# Design review: a minibinder for a Lacticaseibacillus oxidoreductase domain

## The starting design and how it sits

The starting design is a 67-residue minibinder that lays one strand and one helix against the Gfo/Idh/MocA-like oxidoreductase N-terminal domain-containing protein of Lacticaseibacillus. All structures and binding outcomes here are computed, with no measurements behind them.

Target sequence, possibly one domain of the protein: MLNLALIGIDANTDNVLAAIREDGRYFVNAAYADTFECNVQFSMKHEIDSIYMQVRPLLKRTDIDVVYVASTVPHVQSVVLKALRAGKTVLIADNVPNLPEHGDLIRVAHNDREALAEELTIVANALTEPLAFDFDPVI

Starting binder: SEDYVEVEIIWSGDKTDFVIESNNEELLLEPASYLVDFLEDNGYSYDVEMESDDGEYTIYIIDIRKN

This is the structural model for those sequences.
Amino acid sequence: MLNLALIGIDANTDNVLAAIREDGRYFVNAAYADTFECNVQFSMKHEIDSIYMQVRPLLKRTDIDVVYVASTVPHVQSVVLKALRAGKTVLIADNVPNLPEHGDLIRVAHNDREALAEELTIVANALTEPLAFDFDPVI
Amino acid sequence: SEDYVEVEIIWSGDKTDFVIESNNEELLLEPASYLVDFLEDNGYSYDVEMESDDGEYTIYIIDIRKN
């Protein structure tokens, strides 16, 4: 079971969560949003345990393997970089430009549901397979 | 260190508690006020407890029960 956190809450975040539930290999345990009302309403609706008003303490959690980053997050490219530096695999919302150069540790949460499901399978397989140096060390 | 606010929602059987933590006491007000207003608007009673320890501030919203 892989732990996943949501960074940003918008209409796409509902779609990502639905796809995660269909996959069944992920547990969504944390969410960040810059407005408390939006975050708490979403987290209560979806039974998410931890609500963050800042990204940094969320990323410090060593038990989180994957983060979804919504396109509506302020300074989204900086947030992606911080998540990568924290050792997370990033599932980034579709159509976010100018992503950091970090190879296969960034996957796109495609708007198309079947394509998104394939990305979730790729991420889960990469994180649960025996070590084979498919992932270069992060410098 | 940067200021932070974390809210944990504790699900225990039929019970739900909220725990709000921050390193800045002023930052507790918005989430605490929202949660107690939300509970009252939906017909719930609750108890509030407060703690501080070494620059960490905590509000517990507990014993949530239907009026």

The binder's first strand pairs with the target: Val5, Val7 and Ile9 form backbone hydrogen bonds with target Met53, Ile51 and Asp49, respectively. Binder Pro31, Tyr34, Leu35 and Phe38 face the target helix that carries Phe36, Val40 and Met44. At one end of the site, binder Trp11 and Phe18 also meet Met44; at the other, binder Glu2 forms a salt bridge with target Arg56.

Substitutions are always in the binder. Each trial is compared with the reference, the best design up to that point.

## The paired strand and the neighboring helix

Trial 1 makes Glu8→Asp. Versus the reference, this variant is predicted to be the weaker binder. Glu8, on the first strand, only grazes target Asp49 and Ser50, and the variant has no reliable placement on the target. Aspartate keeps the charge but has less reach and is less suited to strands, which may unsettle the pairing.

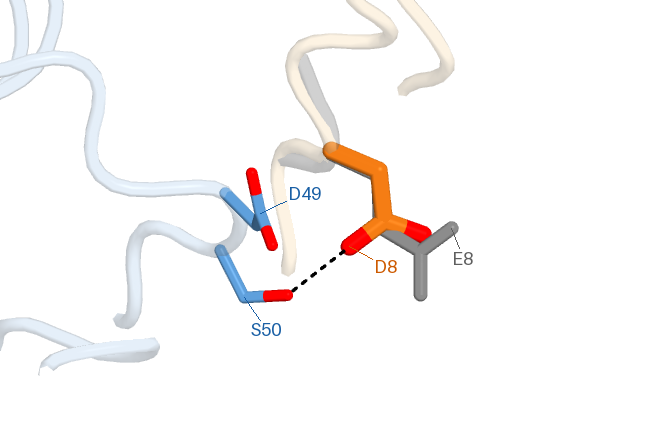
Glu8→Asp beside target Asp49 and Ser50, with the old side chain gray, the new one orange and the target's residues blue. In every panel, a dashed line is a polar contact in that particular model; the description keeps to bonds found in a majority of the models.

Trial 2 makes Leu35→Ile, and binding is expected to decrease relative to the reference. Leu35 rests against target Phe36 from the binder's helix; with isoleucine, the docking becomes uncertain. The two residues are equally large and both hydrophobic, so shape is the likely issue: isoleucine branches next to the backbone, which is less comfortable in a helix.

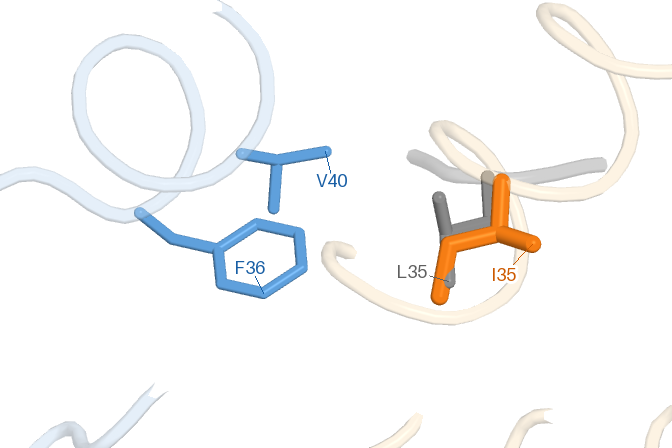
Leu35→Ile with target Phe36 and Val40.

Trial 3 combines Asp3→Leu, Glu6→Asp and Ile9→Leu, and this binder is predicted to underperform the reference. Asp3, in a loop, just brushes target Gln54. Glu6 lies against target Tyr52 and hydrogen-bonds to it, while the Ile9 side chain meets target Ser43 and Ile51. The variant yields no dependable complex. Shortening position 6 or reshaping position 9 could disturb the strand, but no single substitution can be blamed.

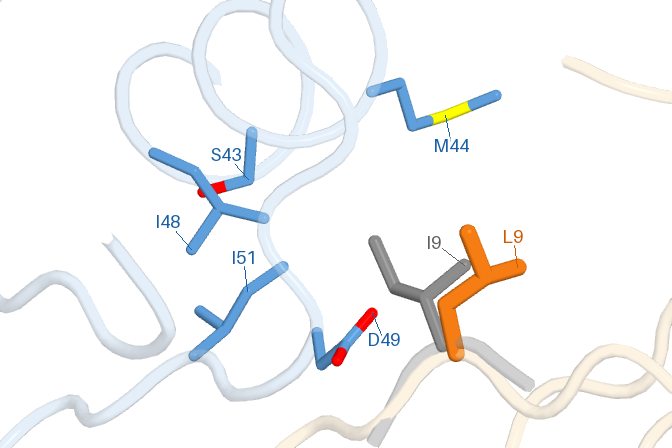
Ile9→Leu, with the variant laid onto the earlier design's pose, near target Ser43, Asp49 and Ile51.

Trial 4 makes Glu30→Val, and the modelled interaction with the target is weakened. Glu30 sits in the helix without a steady target contact, yet the variant cannot be placed with confidence. The contacts do not explain this, though valine's poor fit to helices may contribute.

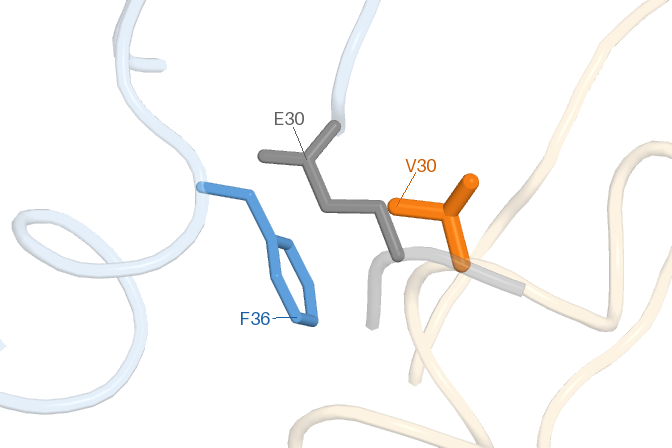
Glu30→Val with target Phe36.

## The aromatic patch around target Phe36 and Met44

Trial 5 pairs Phe18→Ile with Tyr34→Asp. Should the binder carry both, its affinity is predicted to fall. Phe18 reaches target Met44 from the second strand. Tyr34 covers target Phe36, Glu37 and Val40 and hydrogen-bonds to Gln41. No clear binding mode emerges once both rings are gone. Aspartate would put a negative charge near Glu37 and leave nonpolar surface uncovered, although its effect cannot be separated from that of Ile18.

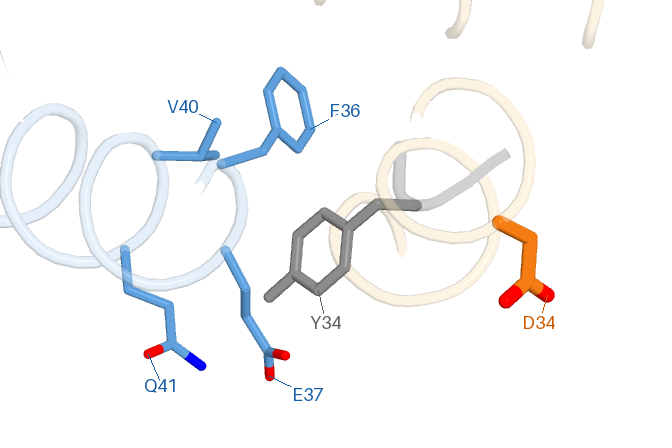
Tyr34→Asp with target Phe36, Glu37, Val40 and Gln41.

Trial 6 pairs Glu8→Leu with Tyr34→Gln. Against the reference, this is computed to be the weaker binder. Position 8 has only marginal contact with target Asp49 and Ser50 to lose, whereas position 34 gives up a broad ring over the target helix. The docking is again unresolved. Glutamine carries no charge, so lost aromatic surface is a plausible link with trial 5, but both trials include a second substitution.

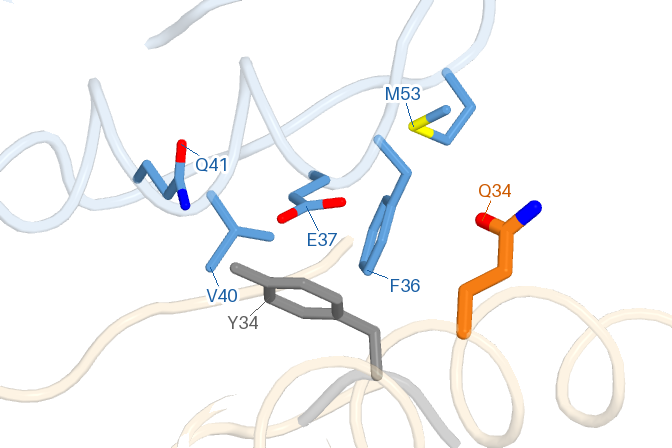
Tyr34→Gln with target Phe36, Glu37, Val40 and Gln41.

Trial 7 makes Pro31→His, and binding is expected to increase over the reference. Like the proline, His31 leans on target Phe36, and binder Leu35 now also reaches target Val40. The hydrogen bonds from binder Glu6 to Tyr52 and from binder Tyr34 to Gln41 drop away, as does the contact of binder Ile9 with Ser43. Histidine offers a flat ring and restores a backbone NH, which may seat the helix well enough to outweigh those losses. This variant becomes the reference.

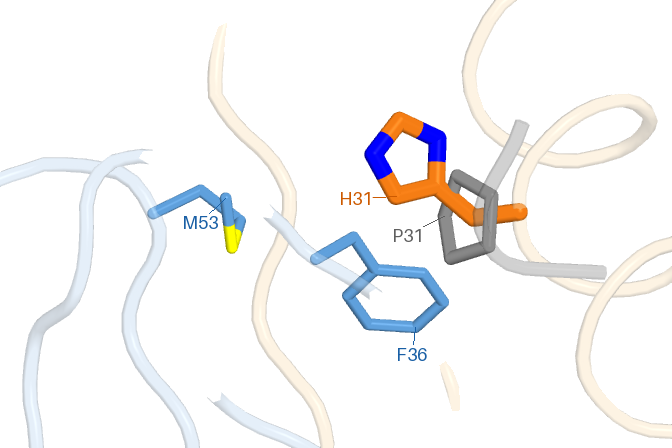
Pro31→His with target Phe36 and Met53.

Trial 8 pairs Glu8→Leu with Phe18→Tyr, and this binder is predicted to underperform the new reference by a wide margin. Glu8 now hydrogen-bonds to target Ser50, which a leucine side chain cannot do. Tyrosine adds a polar hydroxyl to the ring that meets target Met44. Either could account for the lack of a settled complex.

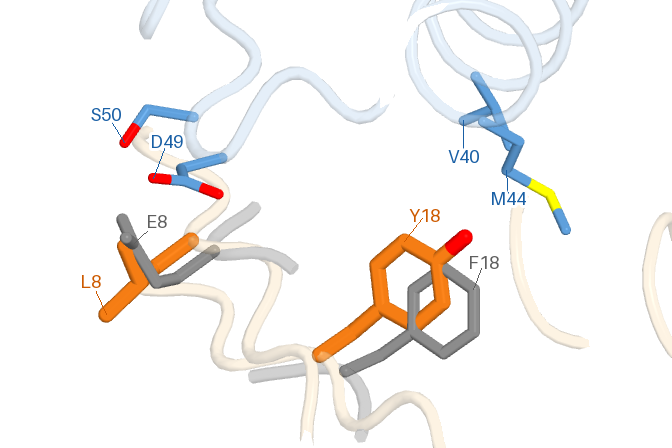
Glu8→Leu and Phe18→Tyr with target Val40, Met44, Asp49 and Ser50.

Trial 9 makes Phe38→Ala, and the modelled interaction is greatly weakened. Phe38 extends from the binder's helix to target Met44, and the alanine variant finds no trustworthy position on the target. Removing the ring may leave a hollow among the binder's own side chains as well as at the interface, so the lost Met44 contact need not be the cause.

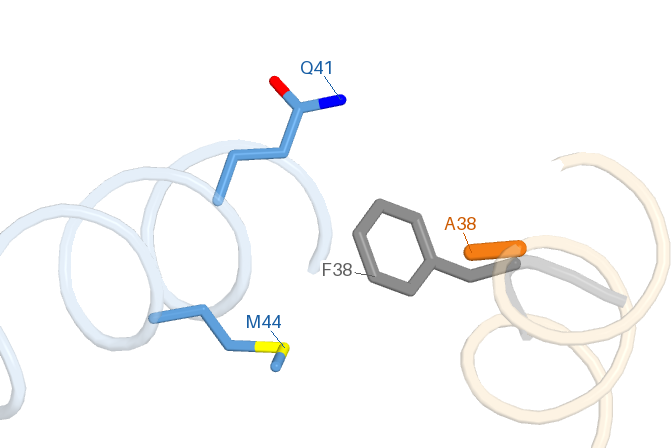
Phe38→Ala, with the variant overlaid on the earlier design's pose, beside target Gln41 and Met44.

## Where the strand and helix side chains meet

Trial 10 makes Leu35→Val. With this substitution, affinity is predicted to fall sharply. Leu35 spans target Phe36 and Val40, while the valine variant has no well-defined docking. Valine is shorter and shares isoleucine's branching next to the backbone. Together with trial 2, this suggests that the position needs leucine's shape as well as its hydrophobicity.

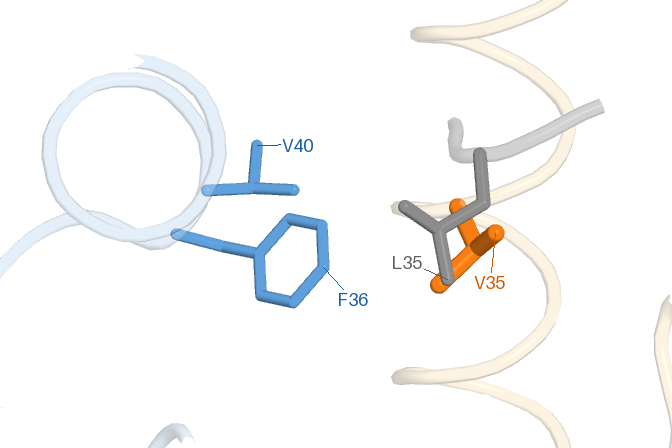
Leu35→Val with target Phe36 and Val40.

Trial 11 combines Val7→Trp, Phe18→Ile and Leu35→Arg. Versus the reference, this variant is predicted to be much the weaker binder. Val7 nestles against target Phe36 and Ile51, Phe18 against Met44, and Leu35 against Phe36 and Val40. The variant gives no credible arrangement. Tryptophan may crowd the strand pairing, isoleucine removes a ring, and arginine brings charge into a nonpolar patch; their shares are unknown.

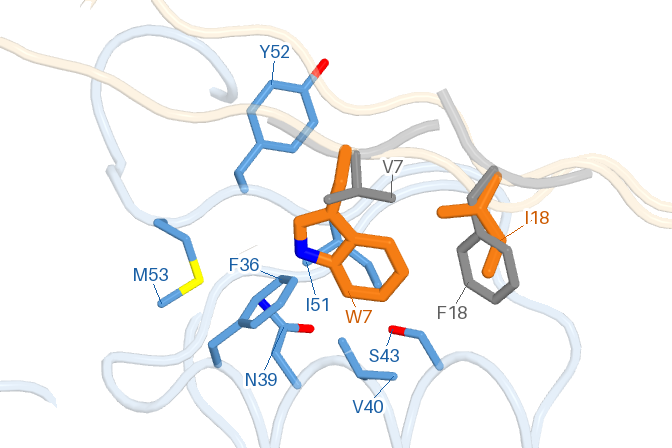
Val7→Trp and Phe18→Ile, with the variant laid onto the earlier design's pose, near target Phe36, Val40, Ser43 and Ile51.

Trial 12 makes Ile9→Val, and binding is expected to decrease steeply. Ile9 bonds to target Asp49 through its backbone and touches Ile51 with its side chain. Valine suits strands and could keep the backbone bond, yet the placement becomes unreliable. The missing methyl group may matter for filling space, either against the target or within the binder.

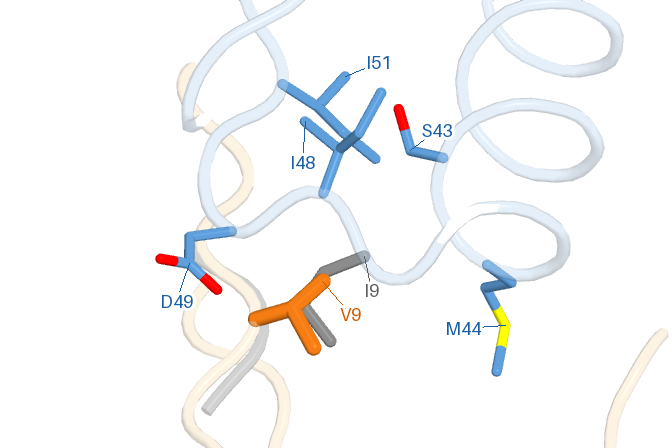
Ile9→Val, with the variant overlaid on the earlier design's pose, near target Ser43, Asp49 and Ile51.

Trial 13 combines Trp11→Phe, Leu28→Ala and Tyr34→Trp, and this binder is predicted to outbind the reference by a wide margin. Phe11 keeps the tryptophan's contacts with target Met44 and Glu47 but gives up those with Asp49, including a hydrogen bond. Trp34 covers target Phe36, Glu37 and Val40, as tyrosine does. Position 28 has no steady target contact before or after, and binder Phe38 loses touch with Met44.

A broader ring at 34 and a smaller one at 11 may fit the target helix better, but no substitution is isolated. The result also suggests that Phe38 matters for something beyond touching Met44. All three substitutions are carried forward.

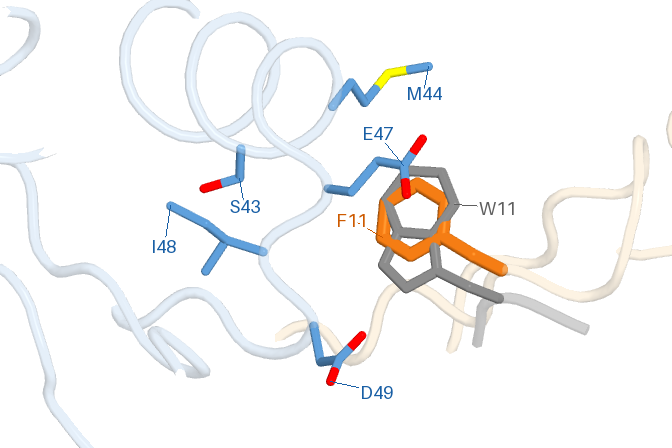
Trp11→Phe with target Met44, Glu47 and Asp49.

## The rim and the outer surface

Trial 14 makes Leu29→Asn, and the modelled interaction is strengthened. Neither residue holds a steady contact with the target from this helix position, so the contacts offer no explanation. A polar side chain may simply suit this part of the binder better. Asn29 joins the reference.

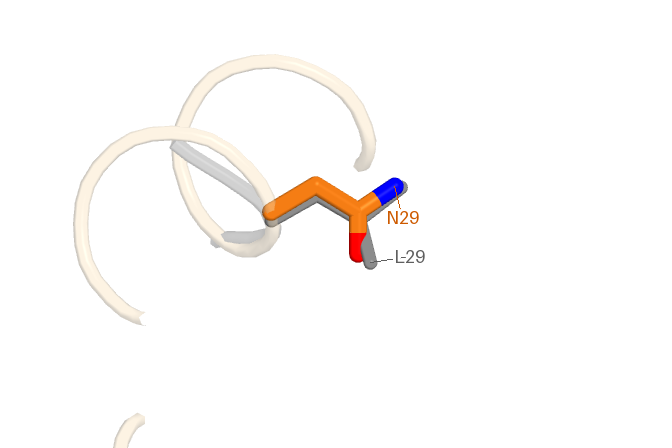
Leu29→Asn, with no target residue close enough to be drawn.

Trial 15 pairs Asp3→Pro with Glu6→Ile. Should the binder carry both, its affinity is predicted to rise. Pro3 skims target Gln54 as the aspartate does, and Ile6 takes over the contact with target Tyr52. The salt bridge from binder Glu2 to target Arg56, present at the start but since lapsed, returns. Isoleucine favors strands and offers the tyrosine ring a nonpolar partner, while proline may steady the loop next to Glu2. The credit cannot be divided, and both are kept.

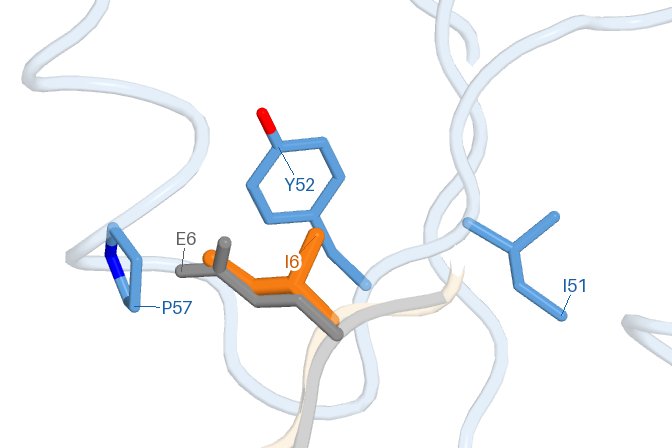
Glu6→Ile with target Ile51, Tyr52 and Pro57.

Trial 16 makes Ser52→Ala. Versus the reference, this variant is predicted to bind about equally well. The position lies on the binder's third strand, with no steady target contact as either residue, consistent with a hydroxyl that contributes little to binding. The reference keeps Ser52.

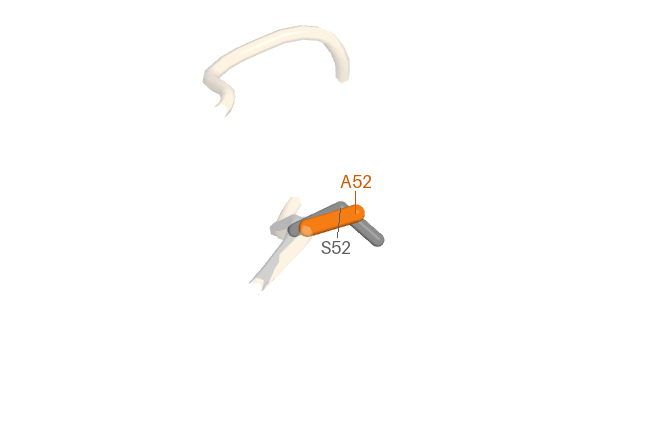
Ser52→Ala, with no target residue near enough to be shown.

## The resulting design

The best design overall comes from trial 15. It carries Asp3→Pro, Glu6→Ile, Trp11→Phe, Leu28→Ala, Leu29→Asn, Pro31→His and Tyr34→Trp. It is predicted to bind far better than the starting design, and its interface is modelled with confidence.

Final binder: SEPYVIVEIIFSGDKTDFVIESNNEELANEHASWLVDFLEDNGYSYDVEMESDDGEYTIYIIDIRKN

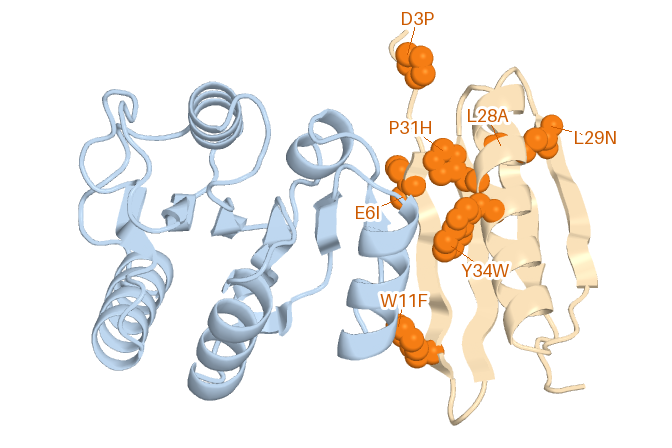
The whole final complex, with the target pale blue, the binder pale orange and the side chains that differ from the start as orange spheres.

## What this target wants from a binder

The predictions favor a binder strand paired with the target from Asp49 to Met53 through the backbones of Val5, Val7 and Ile9. Along it, they support keeping isoleucine at 9 and glutamate at 8, which hydrogen-bonds to target Ser50. Isoleucine at 6 suits target Tyr52, though it is tested only alongside Pro3. At the rim, binder Glu2 pairs with target Arg56 and binder Tyr4 rests on target Pro57.

Over the target helix, the predictions favor rings and closely fitted nonpolar side chains: binder Val7, His31, Trp34 and Leu35 around Phe36, with the last two extending to Val40, and binder Phe11 and Phe18 against Met44. Binder Phe38 is worth keeping even without a direct contact. Several side-chain hydrogen bonds, by contrast, disappear in variants predicted to bind better.

The single substitutions to avoid are aspartate at 8, valine at 9 or 30, isoleucine or valine at 35, and alanine at 38. Non-aromatic polar residues at 34, replacements for Phe18, tryptophan at 7 and arginine at 35 are also disfavored, though only in combinations. Even conservative swaps can cost predicted binding here, and positions with no steady target contact, such as 29 and 30, can shift it in either direction.